Client: The target is a DUF2511 domain-containing protein from Gammaproteobacteria.

Target sequence: MGTVKKAIILSLLALSPTLNAKEIHQSSYGESWPFTVESGELGCYDQAVIFIANDKEYAVNGVAQSKGYDSIEPIWKEDSSLLEYLKAIAKKENKTLRQVQDEMGASRVNIGPILQEGLKLCK

Starting nanobody sequence: EVQLVESGGGLVQAGGSLRLFCAASGFTLGDYGVAWLRQAPGKRREWVAYIRDDGSTKYADSVRDRFTISRDNAKNTVSLQMNSLKPEDTAIYFCAAQDVYGFGPRYFLRHIIHWGQGTQVTVSS

The two are predicted to dock like this:
């Protein structure tokens, strides 16, 4: 992953998707904002939705992940209310938190709204 | 235009059955995982059944052995057969489409991109 690959990707996104790329900000999404960073560039290439922040290209969907973009896990915001709910279920059902998360999903903020916006850019 | 539309809701006596349908237009539903969720008055929305694009299924404990999710890709639909209905099954039922690639089961229902408007199911005692 050399500097040349990053420059080419950023240059292509800046040239082509400046018409189809979208800067997105926490202020536009409020509580539905799923990232720990306040803003970044949202793009879509061949059905791969990516979010660019902190000099990294994060995979928002499975297609992007299969193409080798970075995992979004480091910047994926926790939903503390959901986490508390899952912990309560784990205690009630005598399960580990991990078991409940595998059954009901980890307590991350739903990324669907960002994914939906990103897919529109692939038109 | 992309839409998911639920149907088949209604009023039924306890012990009865209903079949709900989720129909997609504007996209191929077979490319997605599809969940049924429900929301009873004063409660959080909760998932009840899920069918992946490969046909594998998953059920919440509260409906296991009573509900069956299935898909018909030729008709671009998913359905939920609900048997042995109880008053506590009363809720608005929603279908939702989720991206199936990437992060595995740990992030179940964290990639929902399309929601239906819901259909009411009321189970009288």
């Amino acid at each position: 992953m050399g500097t040349v690959k990053k420059a080419i990707i950023l240059s292509l996104l800046a040239l082509s998707p400046t018409l189809n790329a979208k800067e997105i900000h926490q202020s536009s999404y409020g509580e539905s904002w799923p990232f720990t960073v306040e803003s970044g560039e949202l793009g879509c290439y061949d059905q791969a939705v990516i979010f660019i922040a902190n000099d990294k290209e994060y995979a928002v969907n499975g297609v992007a992940q299969s193409k080798g973009y970075d995992s979004i896990e480091p910047i994926w915001k926790e939903d503390s209310s959901l986490l508390e709910y899952l912990k309560a279920i784990a205690k009630k059902e005598n399960k580990t938190l991990r078991q409940v998360q595998d059954e009901m999903g980890a307590s991350r903020v739903n990324i669907g709204p960002i994914l939906q916006e990103g897919l529109k850019l692939c038109k | 235009e992309v839409q998911l539309v639920e149907s088949g809701g209604g009023l039924v006596q306890a012990g009865g059955s209903l079949r709900l349908f989720c129909a997609a237009s504007g996209f191929t539903l077979g490319d997605y995982g599809v969940a049924w969720l429900r929301q009873a008055p004063g409660k959080r929305r909760e998932w009840v059944a899920y069918i992946r694009d490969d046909g594998s299924t998953k059920y919440a404990d509260s409906v296991r052995d009573r509900f069956t999710i299935s898909r018909d890709n030729a008709k671009n639909t998913v359905s939920l057969q609900m048997n042995s209905l109880k008053p506590e099954d009363t809720a608005i039922y929603f279908c939702a489409a989720q991206d199936v690639y990437g992060f595995g089961p740990r992030y179940f229902l964290r990639h929902i991109i399309h929601w239906g408007q819901g259909t009411q199911v009321t189970v009288s005692s």

Consultant: All structures and binding effects discussed here are computed, not measured.

Client: What does F108L do in the binder's CDR3?

Consultant: It is predicted to weaken binding. F108 rests against target M104, and with leucine the complex cannot be modelled reliably. The aromatic ring may suit the methionine, or support the loop, better than a smaller branched side chain. The starting design remains the running best.

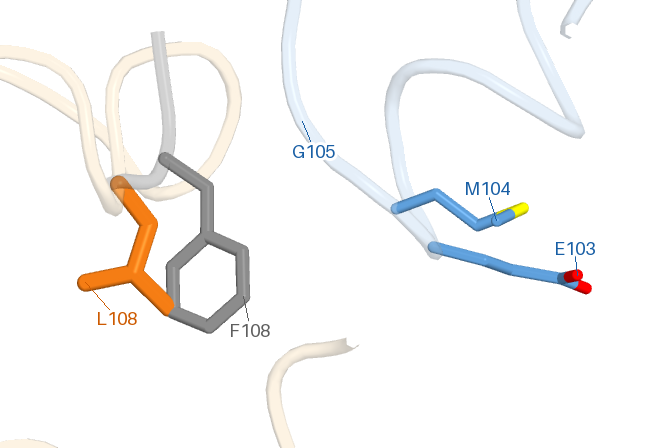
F108L near target E103, M104 and G105, with the old side chain in gray, the new one in orange and target residues in blue. These views use one predicted model apiece and draw its polar contacts as dashes; some don't hold up in repeat predictions, and the text doesn't count them.

Client: What about Q98G, near the beginning of CDR3?

Consultant: Computed binding goes up, and this variant becomes the running best. Neither residue keeps a steady hold on the target, and contacts elsewhere are lost, including binder F108 with target M104 and binder Y107 with target R108. The contacts therefore don't explain the gain; perhaps glycine lets the loop settle more comfortably.

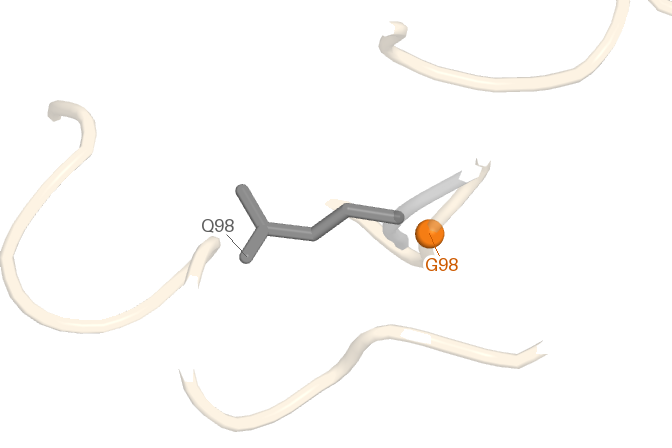
Q98G, with no target residue close enough to be drawn.

Client: How does D54T/R106K, in CDR2 and CDR3, compare with that?

Consultant: It ranks worse and is set aside. Threonine meets target G62 and V63, where D54 has no steady contact. Binder R106 lies along target R98, Q101 and A106 and forms a salt bridge with target D102, while lysine keeps only the A106 contacts. Lysine may preserve the charge without replacing arginine's broad guanidinium group, though either substitution could be responsible.

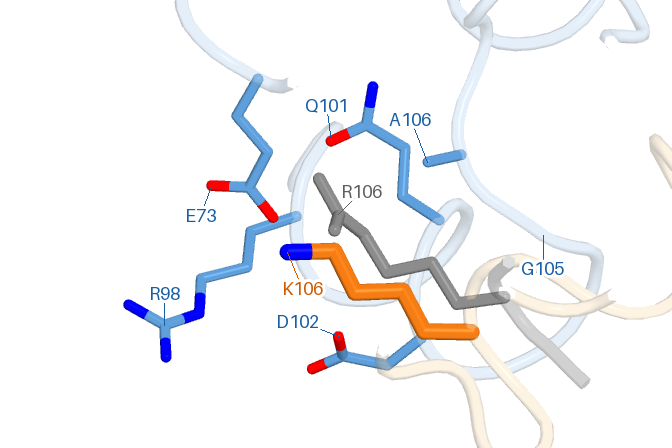
R106K among target R98, Q101, D102 and A106.

Client: And D99Y/I112A, both in CDR3?

Consultant: Predicted affinity falls, so neither is kept. D99 touches target N61 and hydrogen-bonds to the backbone of target G62. Tyrosine instead lies against target G112, L115 and Q116, hydrogen-bonding to the last. Alanine gives up I112's faint contact with target N110 and G112. The binder also shifts, losing the backbone hydrogen bond between its R106 and target A106, so the new contacts may not repay the rearrangement.

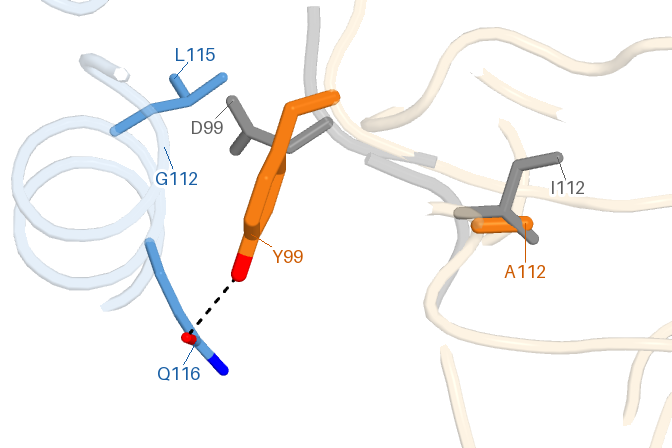
D99Y/I112A near target G112, L115 and Q116, with the old binder laid onto the new pose.

Client: What happens with Y101S in CDR3?

Consultant: This substitution is predicted to diminish binding and is dropped. The tyrosine nestles against target A59, V60, N61 and I72 and hydrogen-bonds to the I72 backbone. Serine only grazes target G62 and Q65. It keeps a hydroxyl, but probably lacks the reach and nonpolar surface to fill this patch.

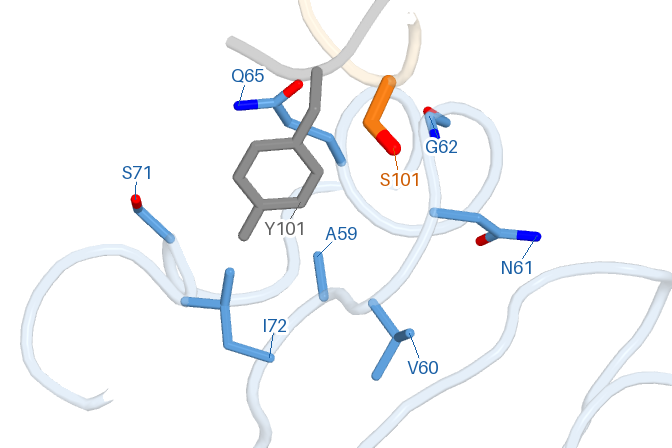
Y101S beside target A59, V60, N61, G62, Q65 and I72.

Client: And P105L, further along that loop?

Consultant: It ranks far worse, leaving the running best unchanged. P105 only brushes target D102 and G105, yet the leucine variant has no dependable binding geometry. Such light contact hardly explains the loss. Proline restricts the backbone, so it may hold CDR3 in a shape its neighbours need.

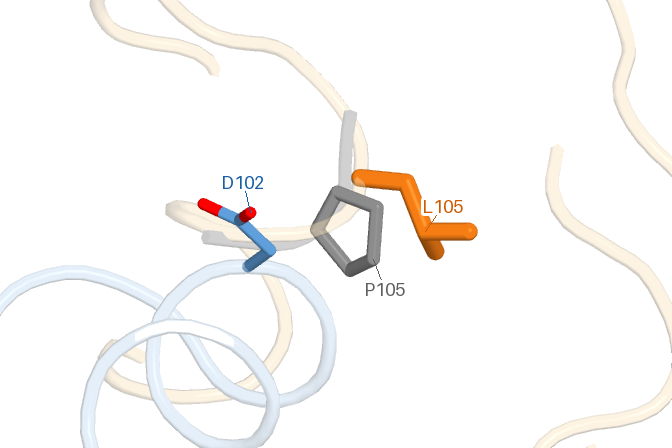
P105L near target D102.

Client: What comes of R106K/R110N in CDR3?

Consultant: Computed binding goes down sharply, and the pair is discarded. In the running best, R106 forms its salt bridge with target D102, while R110 leans on target W76 and makes backbone hydrogen bonds with target I111 and G112. The variant cannot be placed with confidence, so its contacts are unknown. Replacing both arginines may loosen this whole stretch.

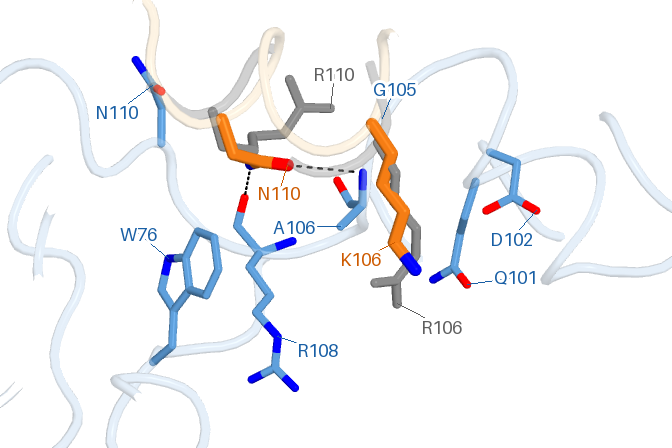
R106K/R110N near target W76, Q101, D102 and A106.

Client: How about D99G/R110H in the same loop?

Consultant: The pair is predicted to strengthen binding and joins Q98G in the running best. Glycine gives up D99's contacts with target N61 and G62. Histidine trades the arginine's contacts for target L82, M104 and G105, hydrogen-bonding to the backbones of the latter two. Binder R52 also gains contact with target G62 and Q65. A compact ring with polar nitrogens plausibly suits a nonpolar patch edged by exposed backbone, but neither substitution can be credited alone.

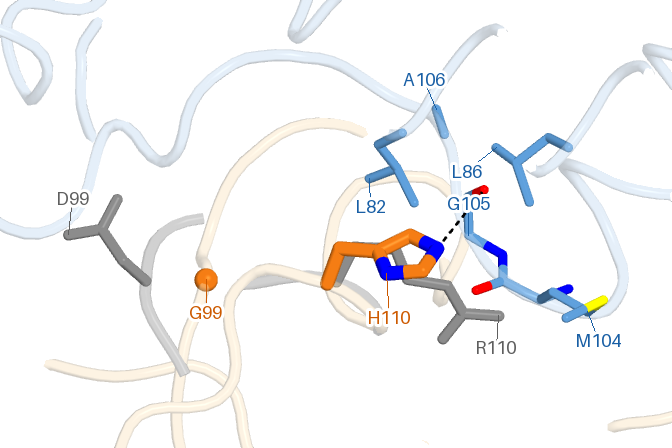
D99G/R110H with target L82, M104 and G105, the old binder laid onto the new pose.

Client: What does D31W/D53T do in CDR1 and CDR2?

Consultant: Predicted affinity falls steeply, so both aspartates stay. D31 sits against target L119, whereas tryptophan meets target Q47. D53 hydrogen-bonds to the backbone of target G62, whereas threonine merely skims target V63. Binder R52 and D54 also lose contact with target G62. That suggests CDR2 loses its grip, although the bulky tryptophan may contribute.

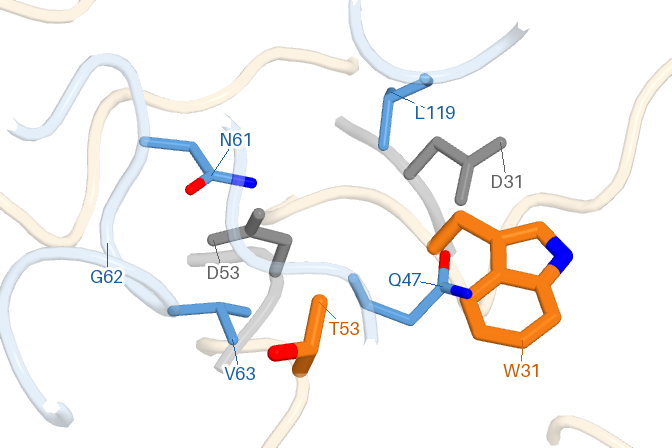
D31W/D53T with target Q47, G62, V63 and L119.

Client: And G99N, back in CDR3?

Consultant: That variant ranks worse, and glycine stays. Asparagine reaches target I111, where glycine has no lasting contact. However, binder L109 loses contact with target G105, and binder H111 loses its hydrogen bond to the backbone of target N110. A side chain here may push the rest of the loop out of place.

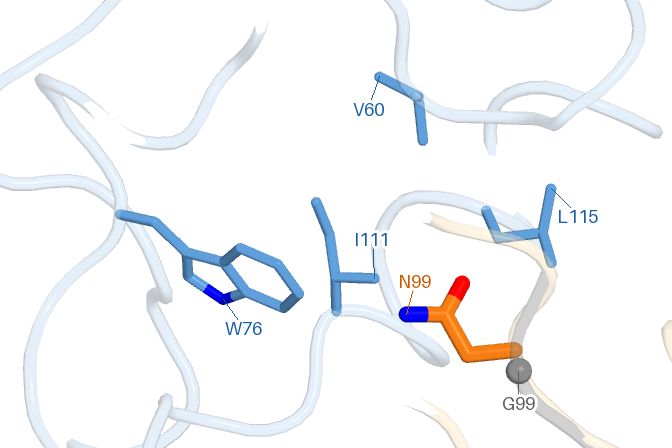
G99N near target V60, W76, I111 and L115.

Client: How does R106L/I113V fare, also in CDR3?

Consultant: It is predicted to weaken binding and is not carried forward. Leucine touches target D102, M104 and G105, but loses the arginine's salt bridge to target D102 and hydrogen bonds to target Q101 and A106. Valine settles against target G112 and Q116, where I113 only grazes the latter. The lost polar bonds may outweigh both that closer fit and the removal of a positive charge beside target R98.

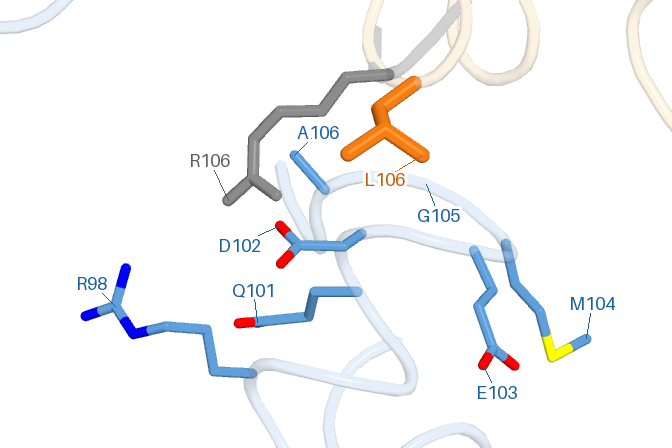
R106L among target R98, Q101, D102, M104, G105 and A106.

Client: What about V100S in CDR3?

Consultant: Predicted affinity rises greatly, making this the running best. Valine touches target N61 and L115, and its backbone hydrogen-bonds to target G62 and Q65. Serine instead hydrogen-bonds through its side chain to the backbone of target G62. Binder R52 gains a hydrogen bond to that backbone too, and binder D53 gains contact with target V63. A small polar residue probably suits this exposed helix end and lets CDR2 fit against it.

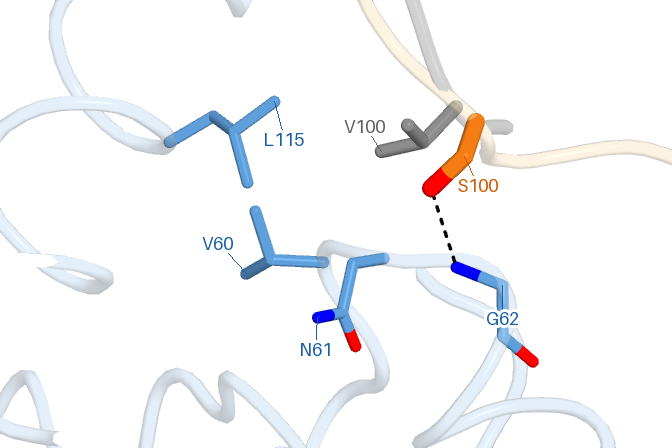
V100S beside target V60, N61, G62 and L115.

Client: And D31V/D54T, in CDR1 and CDR2?

Consultant: Computed binding goes down, so the running best stands. Valine keeps D31's contact with target L119. Threonine exchanges D54's hydrogen bond to target S66 for contact with target G62 and V63, while binder R52 and D53 lose hydrogen bonds to target G62 and N61, respectively. Disturbing that polar network is a likely cost, though D54T is not isolated here.

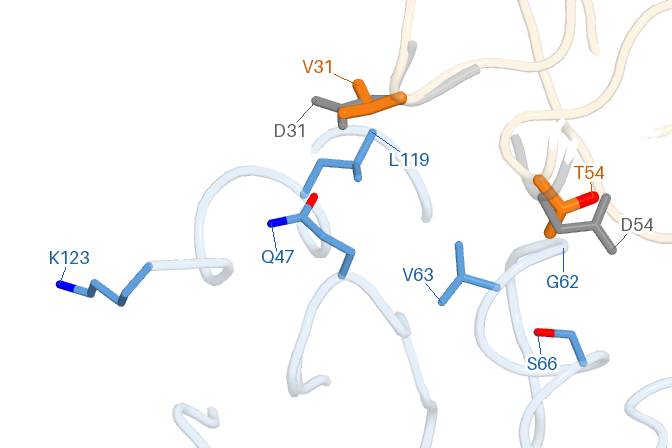
D31V/D54T with target G62, V63, S66 and L119.

Client: What is the result for Y32I/D53K in those same loops?

Consultant: It is predicted to diminish binding severely, and neither substitution is kept. Y32 covers target L115 and L119, and D53 hydrogen-bonds to target N61 and the backbones of target G62 and V63. No trustworthy arrangement emerges for the variant. Lysine's side chain cannot accept hydrogen bonds as aspartate's does, and isoleucine may cover the leucines less well; either could matter.

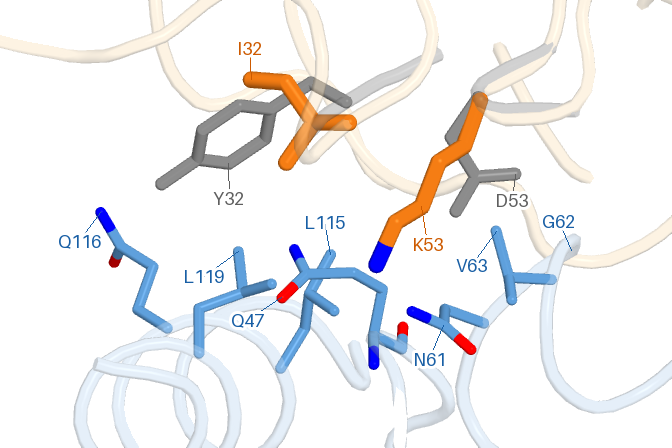
Y32I/D53K near target N61, G62, V63, L115 and L119, with the variant laid onto the earlier design's pose.

Client: And D54L/G98I, in CDR2 and CDR3?

Consultant: This variant ranks far worse and is dropped. Leucine touches target V63 but forfeits D54's hydrogen bond to target S66, and binder R52 and D53 again lose hydrogen bonds to target G62 and N61. G98 lightly touches target L115, while isoleucine finds no steady partner. The loss may reflect a disrupted CDR2, crowding at the base of CDR3, or both.

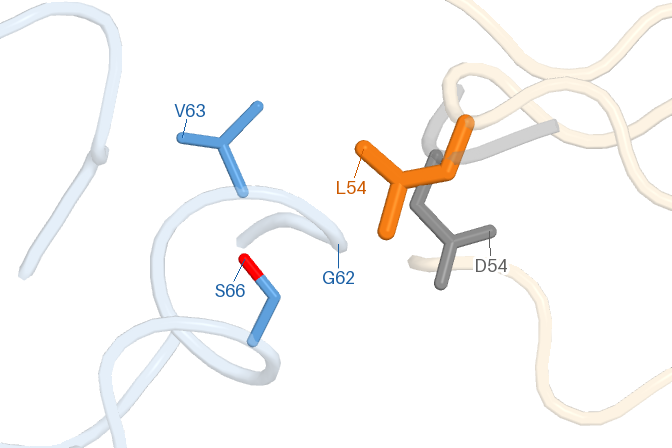
D54L beside target G62, V63 and S66.

Client: Which design is best overall?

Consultant: The one carrying Q98G/D99G/V100S/R110H. It ranks far better than the start, and its interface is predicted with confidence.

Final sequence: EVQLVESGGGLVQAGGSLRLFCAASGFTLGDYGVAWLRQAPGKRREWVAYIRDDGSTKYADSVRDRFTISRDNAKNTVSLQMNSLKPEDTAIYFCAAGGSYGFGPRYFLHHIIHWGQGTQVTVSS

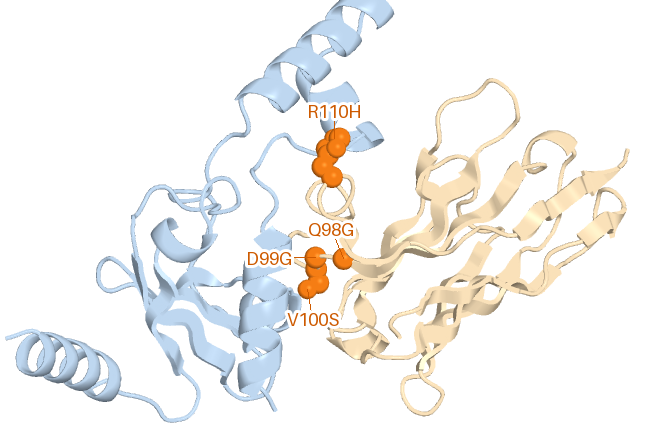
The final complex, with the target in pale blue, the binder in pale orange and side chains that differ from the start as orange spheres.

Client: What does this target want from a binder?

Consultant: The predictions favor hydrogen-bonding side chains around target N61 to S66, supplied by binder R52, D53, D54 and S100. Aromatic rings cover the less polar surfaces: binder Y32 on target L115 and L119, binder Y101 on target V60, I72 and W76, and binder Y107 on target W76. Binder R106 pairs with target D102, and binder H110 fits against target L82, M104 and G105. For loop shape, the predictions appear to favor glycine at binder positions 98 and 99 and proline at 105.

They argue against the binder substitutions F108L, Y101S, P105L and G99N. Variants replacing binder D53, D54 or R106 also rank worse, although that evidence comes from paired substitutions. Avoid giving up the polar bonds around target G62 and D102 merely to add nonpolar contact.